Interviewer: Which residue stands out at this site on the Tol-pal system-associated acyl-CoA thioesterase from Acetobacteraceae?

Designer: A histidine on a target helix, next to an exposed strand edge. Bear in mind that all the structures and binding outcomes here come from computation, and none from measurement.

Interviewer: The target's sequence is MKHSYELRVYYQDTDAGGIVYHANYLAFAERARTEALRERGTPHAQMVAEYGVMFVVRRVNLHYQRPARLEDVIRVETVFHEVGGASVTLLQHFWRDSDALAVLELGLGCIRVSDGRAARIPADWARKLRA

The starting design, a 76-residue minibinder, is MSREERFIRIFLKFLDAVQEKLSKENGKDGGEFSISMEFDPENGKVKLSLEVPKDQYDEETLKEIVKAMVEAIKAN

This is the structural model for those sequences.
Amino acid sequence: MKHSYELRVYYQDTDAGGIVYHANYLAFAERARTEALRERGTPHAQMVAEYGVMFVVRRVNLHYQRPARLEDVIRVETVFHEVGGASVTLLQHFWRDSDALAVLELGLGCIRVSDGRAARIPADWARKLRA
Amino acid sequence: MSREERFIRIFLKFLDAVQEKLSKENGKDGGEFSISMEFDPENGKVKLSLEVPKDQYDEETLKEIVKAMVEAIKAN
Repeated sequence: MKHSYELRVYYQDTDAGGIVYHANYLAFAERARTEALRERGTPHAQMVAEYGVMFVVRRVNLHYQRPARLEDVIRVETVFHEVGGASVTLLQHFWRDSDALAVLELGLGCIRVSDGRAARIPADWARKLRA
Repeated sequence: MSREERFIRIFLKFLDAVQEKLSKENGKDGGEFSISMEFDPENGKVKLSLEVPKDQYDEETLKEIVKAMVEAIKAN
């Protein structure tokens, strides 16, 4: 299942050269990821509250291809690529119309909040993330 | 500050360094690159990779980017 999130580039998102700060792609991705988790019925805050486990970032890759500029509309497409017992790999593609702007790959681990040790993703969360 | 928060902060500093060097080199519109970072807490290792198209960036630009990435690690 692919989740879509759309945003418009504002002046504050761009540097002096008129392009979106590279670091802002992570912020755009985080918002898109939050909405994707909500759409799957797996909001992160609920997982933490109910099970005492949380996702943490273990790996990040940004493949940057083309700039975005003021007034561009960016579509972020989020896919839960692999869901393991204690890990998740997500892919997030950034588009302007049919132009590929960037791809973010995120590797998440799952840990117990109380001690930071590796923990399994709760079974009903994993099922929903795989669906 | 947790290790996970520091991990993402360092990665953002790498992206800022790439942006700054591209601006200084007179307006490459953010040429193509891949940058990745991976944290292995069991072994206390961090892996960092930078991939760029051959000949897209001159040697001096690449040296400046690597230098800035090292400084981001030392500062955090």

How do they meet?

Designer: That histidine is the target's H22, touched by the binder's L15, Q19 and F33. The binder's first strand pairs, backbone to backbone, with the target's edge from R58 to Y64. Its first helix lays hydrophobic side chains against the target's A23, L26, V57, V60 and L62. Each trial modifies the best design so far, and replacements are kept only when predicted binding improves.

Interviewer: Does I8M/F39L/I65L make a tighter or a looser binder than the start?

Designer: Tighter, by prediction, so all three are carried forward. The binder's M8 rests on the target's V57 as isoleucine did, L39 keeps the backbone hydrogen bond to the target's R58, and position 65 still makes no lasting contact. The binder's V18 now reaches the target's H22, but the contacts offer no clear explanation.

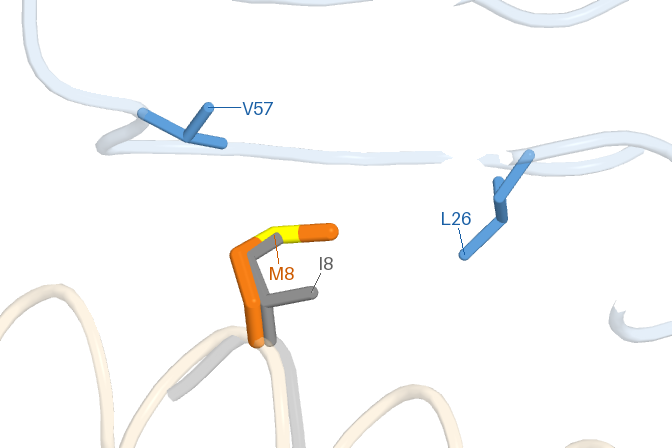
I8M beside the target's L26 and V57, with the old side chain gray, the new one orange and target residues blue. Here and below, any dashes link polar atoms that lie close in one sampled model; the description keeps to bonds found in a majority of the models.

Interviewer: Is binding gained or reduced with E4D/Q19Y/F33M?

Designer: Sharply reduced, in the model. The shorter D4 trades a salt bridge with the target's R58 for a backbone hydrogen bond to its V57. The binder's Y19 loses glutamine's bond to the target's H22 backbone, and M33 lacks phenylalanine's packing against the target's H22 and Y64. Weakening both ends of the interface may explain the size of the drop.

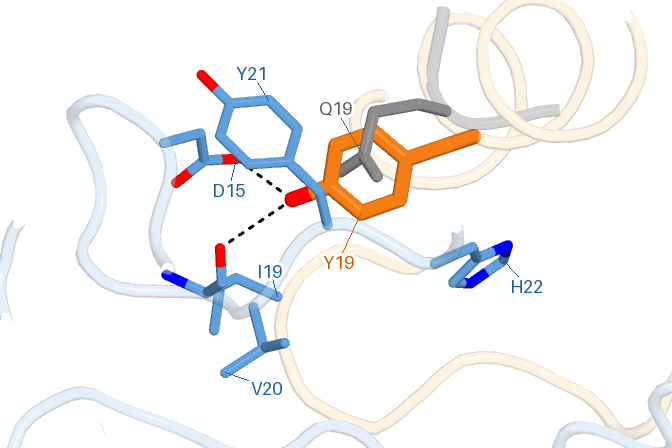
Q19Y near the target's D15, Y21 and H22.

Interviewer: Would you label F11V/D29I/M37I a gain, a loss or neutral?

Designer: A predicted loss. In the binder's loop, I29 cannot form aspartate's salt bridge to the target's R69. On its helix, V11 still touches the target's L26 and V60, though it probably fills less space than phenylalanine. Strand pairing at binder position 37 survives.

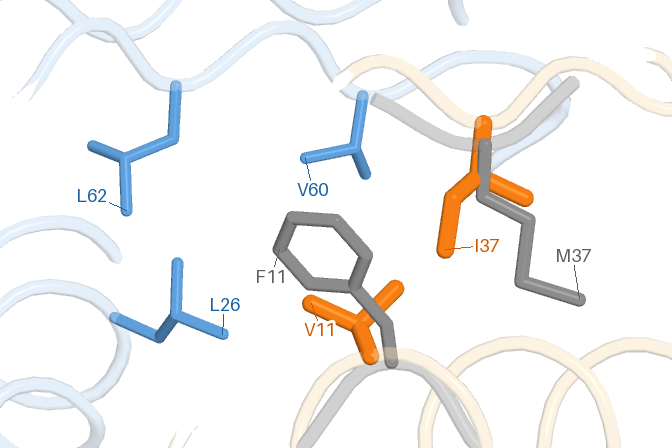
F11V and M37I with the target's L26, V60 and L62.

Interviewer: Is D29E/F33H/E38R tighter or looser than the best design so far?

Designer: Much looser, the prediction says. The binder's E29 preserves its salt bridge, and H33 keeps its packing while adding a hydrogen bond to the target's H22. But R38 puts a positive charge beside the target's R59. Repulsion there, or a more polar ring at binder position 33, could be responsible.

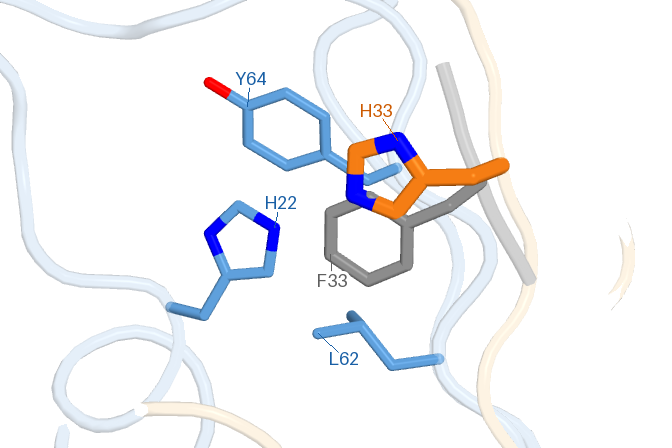
F33H among the target's H22, L62 and Y64.

Interviewer: Does F7R/F33M/M37A gain or reduce binding?

Designer: Computed binding is reduced. The binder's F7 lies across the target's V57, R58 and V60, whereas arginine touches only its V56 and brings positive charge to an arginine-rich edge. The binder also loses its ring packing at 33 and the salt bridge from E4, while A37 keeps the strand paired.

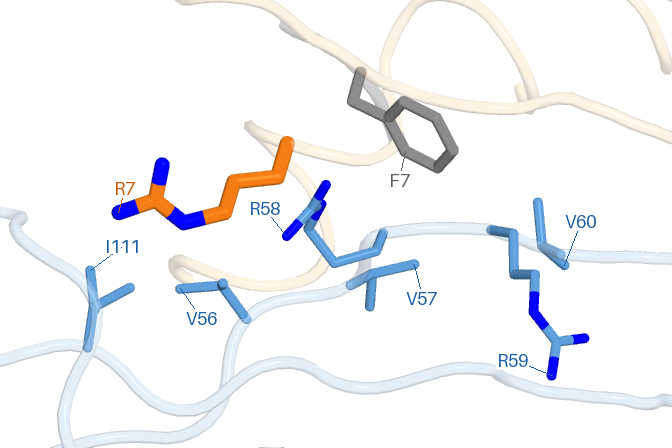
F7R beside the target's strand from V56 to V60.

Interviewer: Gain, loss or neutral for E4S/E38K?

Designer: An expected loss. The binder's S4 hydrogen-bonds to the target's V57 backbone but cannot offer its R58 a countercharge. The binder's K38 still lies against the target's R59, with the charge reversed. Both replacements remove an acid facing arginine, which suggests that charge matching matters here.

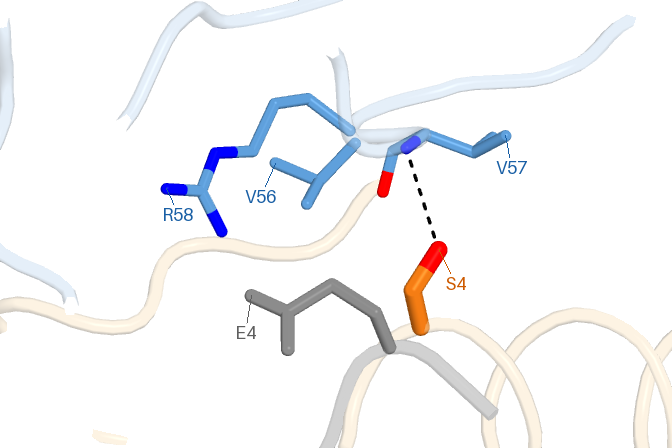
E4S with the target's V56, V57 and R58.

Interviewer: Tighter or looser with F11Y/F33M?

Designer: Predicted looser. The binder's Y11 keeps its packing on the target's L26 and V60 and adds a hydrogen bond to its L62 backbone. Meanwhile the binder's M33 again leaves the target's H22 and Y64 without a ring to lean on. The new bond evidently does not compensate, and burying a hydroxyl may carry its own cost.

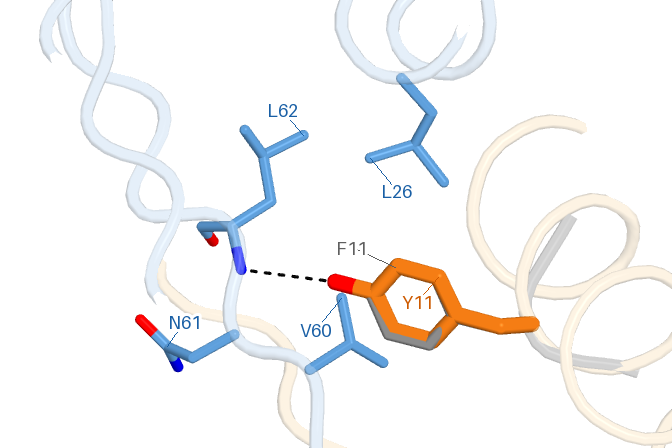
F11Y near the target's L26, V60 and L62.

Interviewer: Is binding gained or reduced by E32D/F33I/I35T?

Designer: Reduced, as modelled. The binder's D32 still hydrogen-bonds to the target's H63, and I33 and T35 maintain the strand pairing. Isoleucine, however, does not reproduce phenylalanine's packing on the target's H22 and Y64. Being hydrophobic may not be enough at binder position 33.

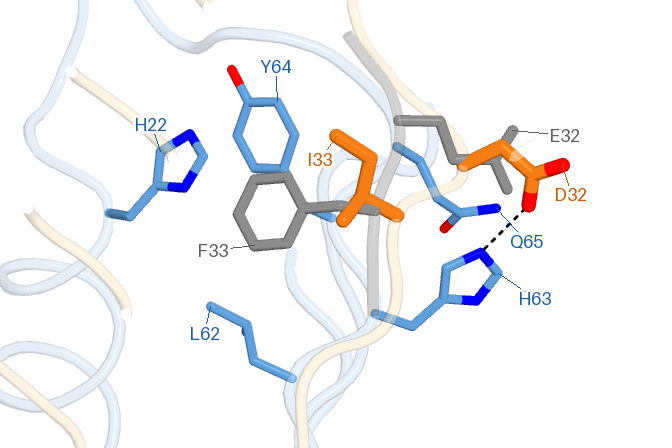
F33I and E32D with the target's H22, H63 and Y64.

Interviewer: How would you label L12I/Q19F/E38W?

Designer: As a computed loss. Phenylalanine at binder position 19 touches the target's H22 but has no polar group for glutamine's bonds to the target's D15 and H22 backbone. The binder's I12 slips off the target's A23, and W38 meets the target's R59 without a negative charge. Any of these could contribute.

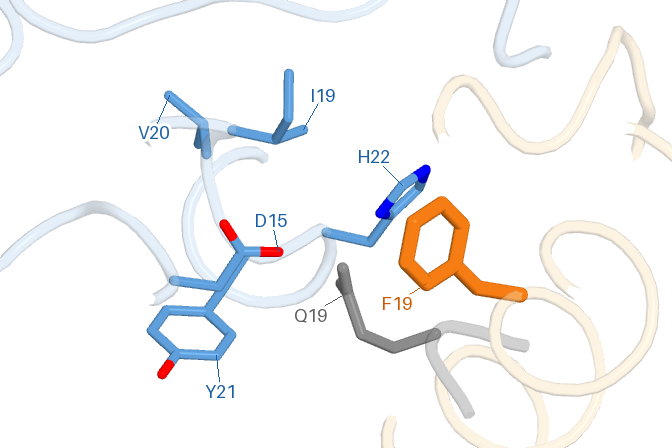
Q19F facing the target's D15, Y21 and H22.

Interviewer: Is the L12Q/D16Y/L39P variant tighter or looser?

Designer: It is expected to be looser. The binder's Y16 gains packing on the target's Y21 and A23, but polar Q12 only grazes the target's A23 and L26, where leucine sat snugly. Proline at binder position 39 has no backbone NH to donate, and the strand's bond to the target's R58 disappears.

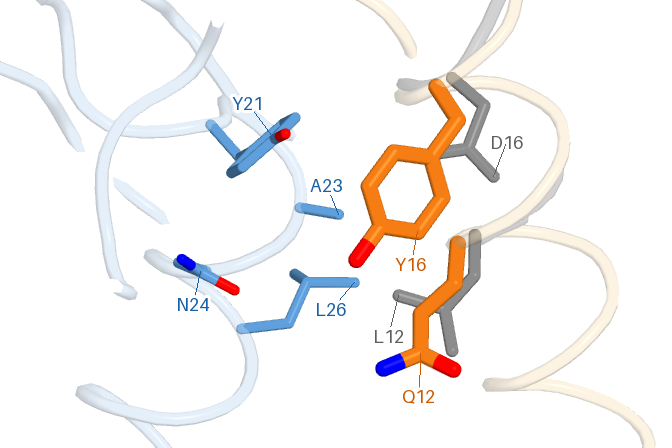
L12Q and D16Y near the target's Y21, A23 and L26.

Interviewer: Gained or reduced with E4Q/M37D/L39I?

Designer: Predicted binding is reduced. The binder's Q4 has glutamate's shape without its charge, and the salt bridge to the target's R58 goes. The binder's I39 adds packing on that arginine. Its D37 stays paired with the target's V60, but a charge so near hydrophobic residues may be costly.

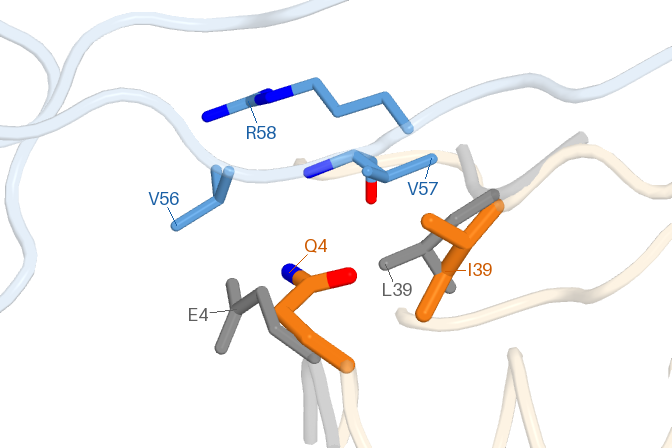
E4Q and L39I beside the target's V56, V57 and R58.

Interviewer: Is E32S/I35V/M37G a gain, a loss or neutral?

Designer: Neutral in the prediction, so it is not kept. The binder's S32 gives up glutamate's hydrogen bond and packing with the target's H63. Its V35 and G37 hold the same backbone bonds to the target's L62 and V60, which may be why smaller side chains are tolerated.

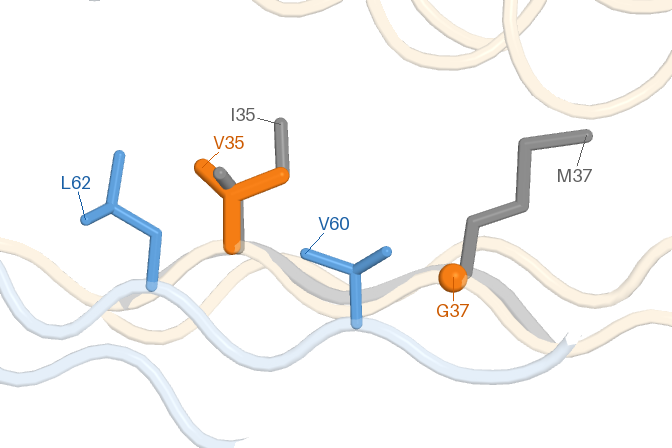
I35V and M37G opposite the target's V60 and L62.

Interviewer: Does F11Q/L12W/L15M bind more tightly or more loosely?

Designer: Far more loosely, by computation. The binder's Q11 sets a polar amide against the target's L26 and V60. Its bulky W12 shifts from the target's L26 to A27, and its M15 also loses touch with that leucine. The likely cause is a spoiled hydrophobic fit around the target's L26.

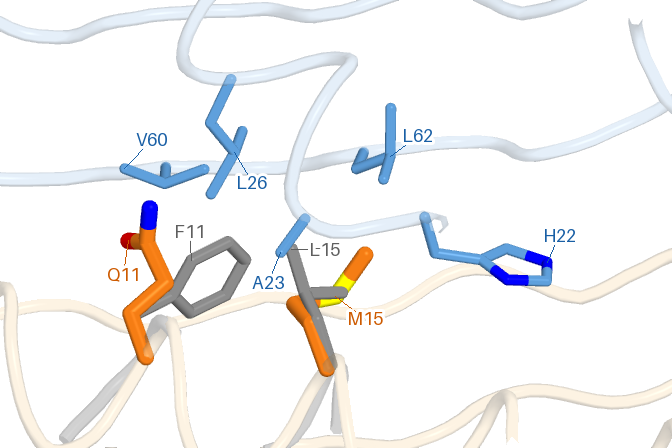
L15M and F11Q with the target's H22, A23, L26, V60 and L62.

Interviewer: Is binding gained or reduced with D29E/E32Y/S36T?

Designer: The model has it reduced. The binder's T36 gains a hydrogen bond to the target's N61, but its E29 loses the salt bridge to the target's R69. The binder's Y32 turns toward the target's Q65, and both it and S34 let go of the target's H63. Those losses may outweigh the new bond.

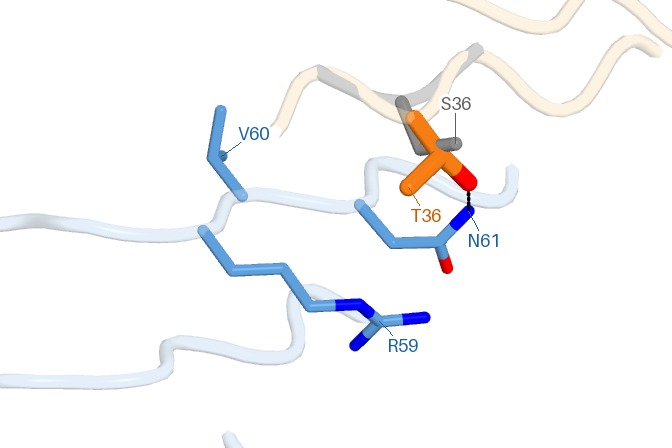
S36T next to the target's R59, V60 and N61.

Interviewer: Which label fits D29E/G31A/S34A?

Designer: Loss, as predicted binding goes. The binder's E29 keeps the salt bridge to the target's R69 but no longer packs on its P67. The binder's A31, like glycine, only brushes the target's Y64. Its A34 lacks the hydroxyl that bonded to the target's H63, a plausible part of the decline.

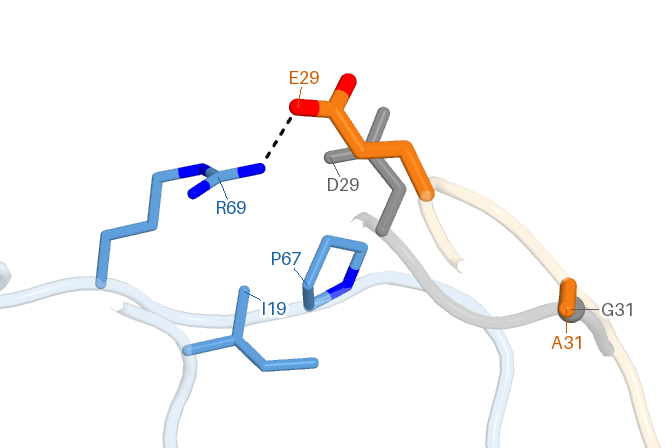
D29E and G31A near the target's I19, P67 and R69.

Interviewer: Tighter or looser for S23E/E32Q/L39G?

Designer: Modelled as looser. Where serine made little contact, the binder's E23 brings negative charge close to the target's D15, probably repelling it. The binder's Q32 leaves the target's H63 for Q65. Its G39 stays paired with the target's R58, but the binder's E4 loses its salt bridge there.

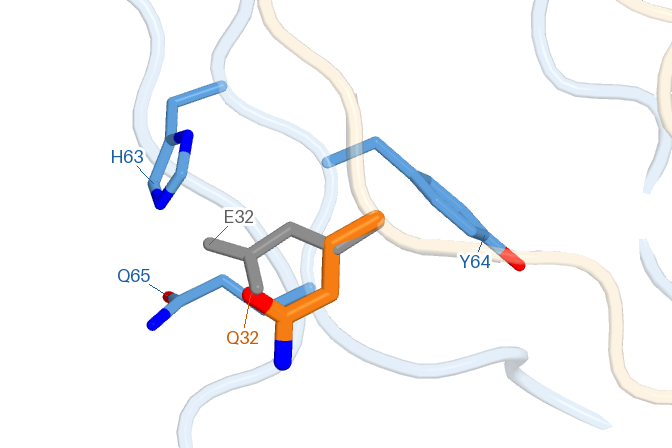
E32Q with the target's H63, Y64 and Q65.

Interviewer: Does E32S/M37G gain or reduce binding?

Designer: Neither; predicted binding is about unchanged, and the best design so far stands. The binder's S32 again releases the target's H63, and G37 stays paired with the target's V60. Unless the two effects cancel, neither original side chain is essential. Comparison with E32S/I35V/M37G also suggests that I35V does little in this setting.

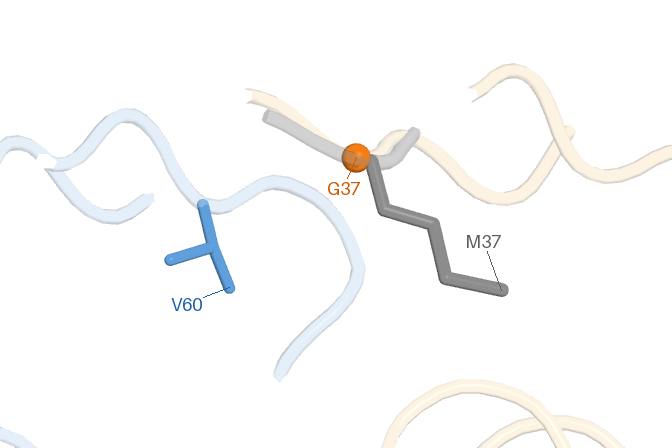
M37G opposite the target's V60.

Interviewer: Gain, loss or neutral for Q19H/S34T?

Designer: A predicted gain, and both are carried forward. The binder's H19 retains glutamine's bonds to the target's D15 and H22 backbone, and adds a bond to the H22 side chain and packing on the target's I19. Histidine combines a flat ring with nitrogens that hydrogen-bond, which seems to suit this spot. The binder's T34 keeps serine's contacts with the target's H63. Neither replacement appears alone, so the credit is shared.

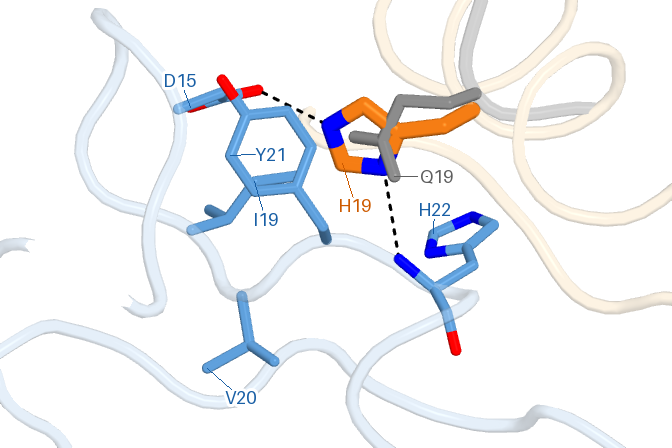
Q19H among the target's D15, I19, Y21 and H22.

Interviewer: Is V18I/I35V/M37G tighter or looser than the best design so far?

Designer: Tighter, according to the prediction, and all three stay. The binder's V35 now packs on the target's L62, G37 keeps its backbone pairing, and S36 trades packing for a hydrogen bond with the target's N61. The binder's I18 makes less contact with the target's H22 than valine did. The strand may settle more closely, but I35V/M37G was neutral alongside E32S, so the cause is uncertain.

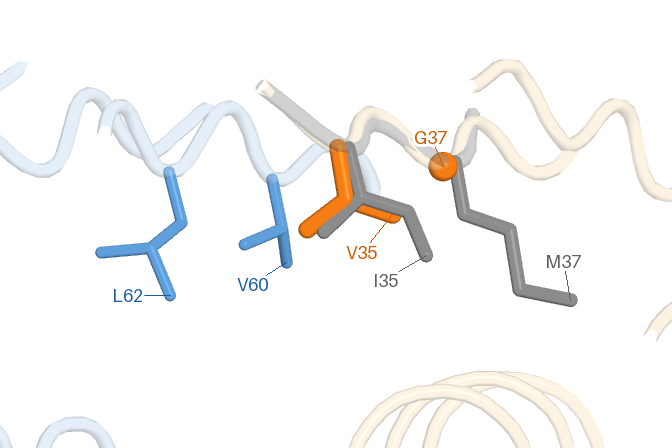
I35V and M37G along the target's V60 and L62.

Interviewer: Which design comes out best overall?

Designer: That one, carrying I8M/V18I/Q19H/S34T/I35V/M37G/F39L/I65L. It is predicted to bind far better than the start, and its modelled interface is confident.

Its sequence is MSREERFMRIFLKFLDAIHEKLSKENGKDGGEFTVSGELDPENGKVKLSLEVPKDQYDEETLKELVKAMVEAIKAN

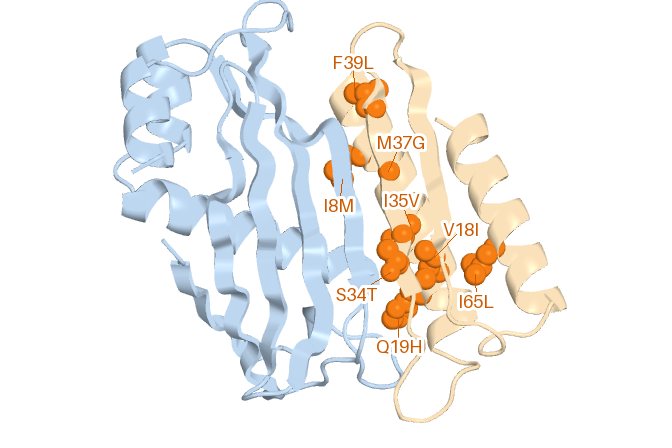
The whole final complex, with the target pale blue, the binder pale orange and side chains that differ from the start as orange spheres.

Interviewer: What does this target want from a binder?

Designer: The predictions favor a strand, binder positions 33 to 39, paired with the target's edge from R58 to Y64. Valine at 35 and glycine at 37 suffice. Beside it they favor a hydrophobic helix face, with the binder's F7, M8, F11, L12 and L15 covering the target's A23, L26, V57, V60 and L62.

Around the target's H22, they favor phenylalanine at binder position 33 and a hydrogen-bonding ring, histidine, at 19. They also favor a small hydroxyl-bearing residue at binder position 34 for the target's H63, and glutamates at 4 and 38 facing the target's R58 and R59.

They disfavor polar replacements in the hydrophobic face, positive charge beside the target's arginines, an acid near its D15, and proline in the pairing strand. Since the replacements come in groups, these patterns are firmer than the verdict on any single residue.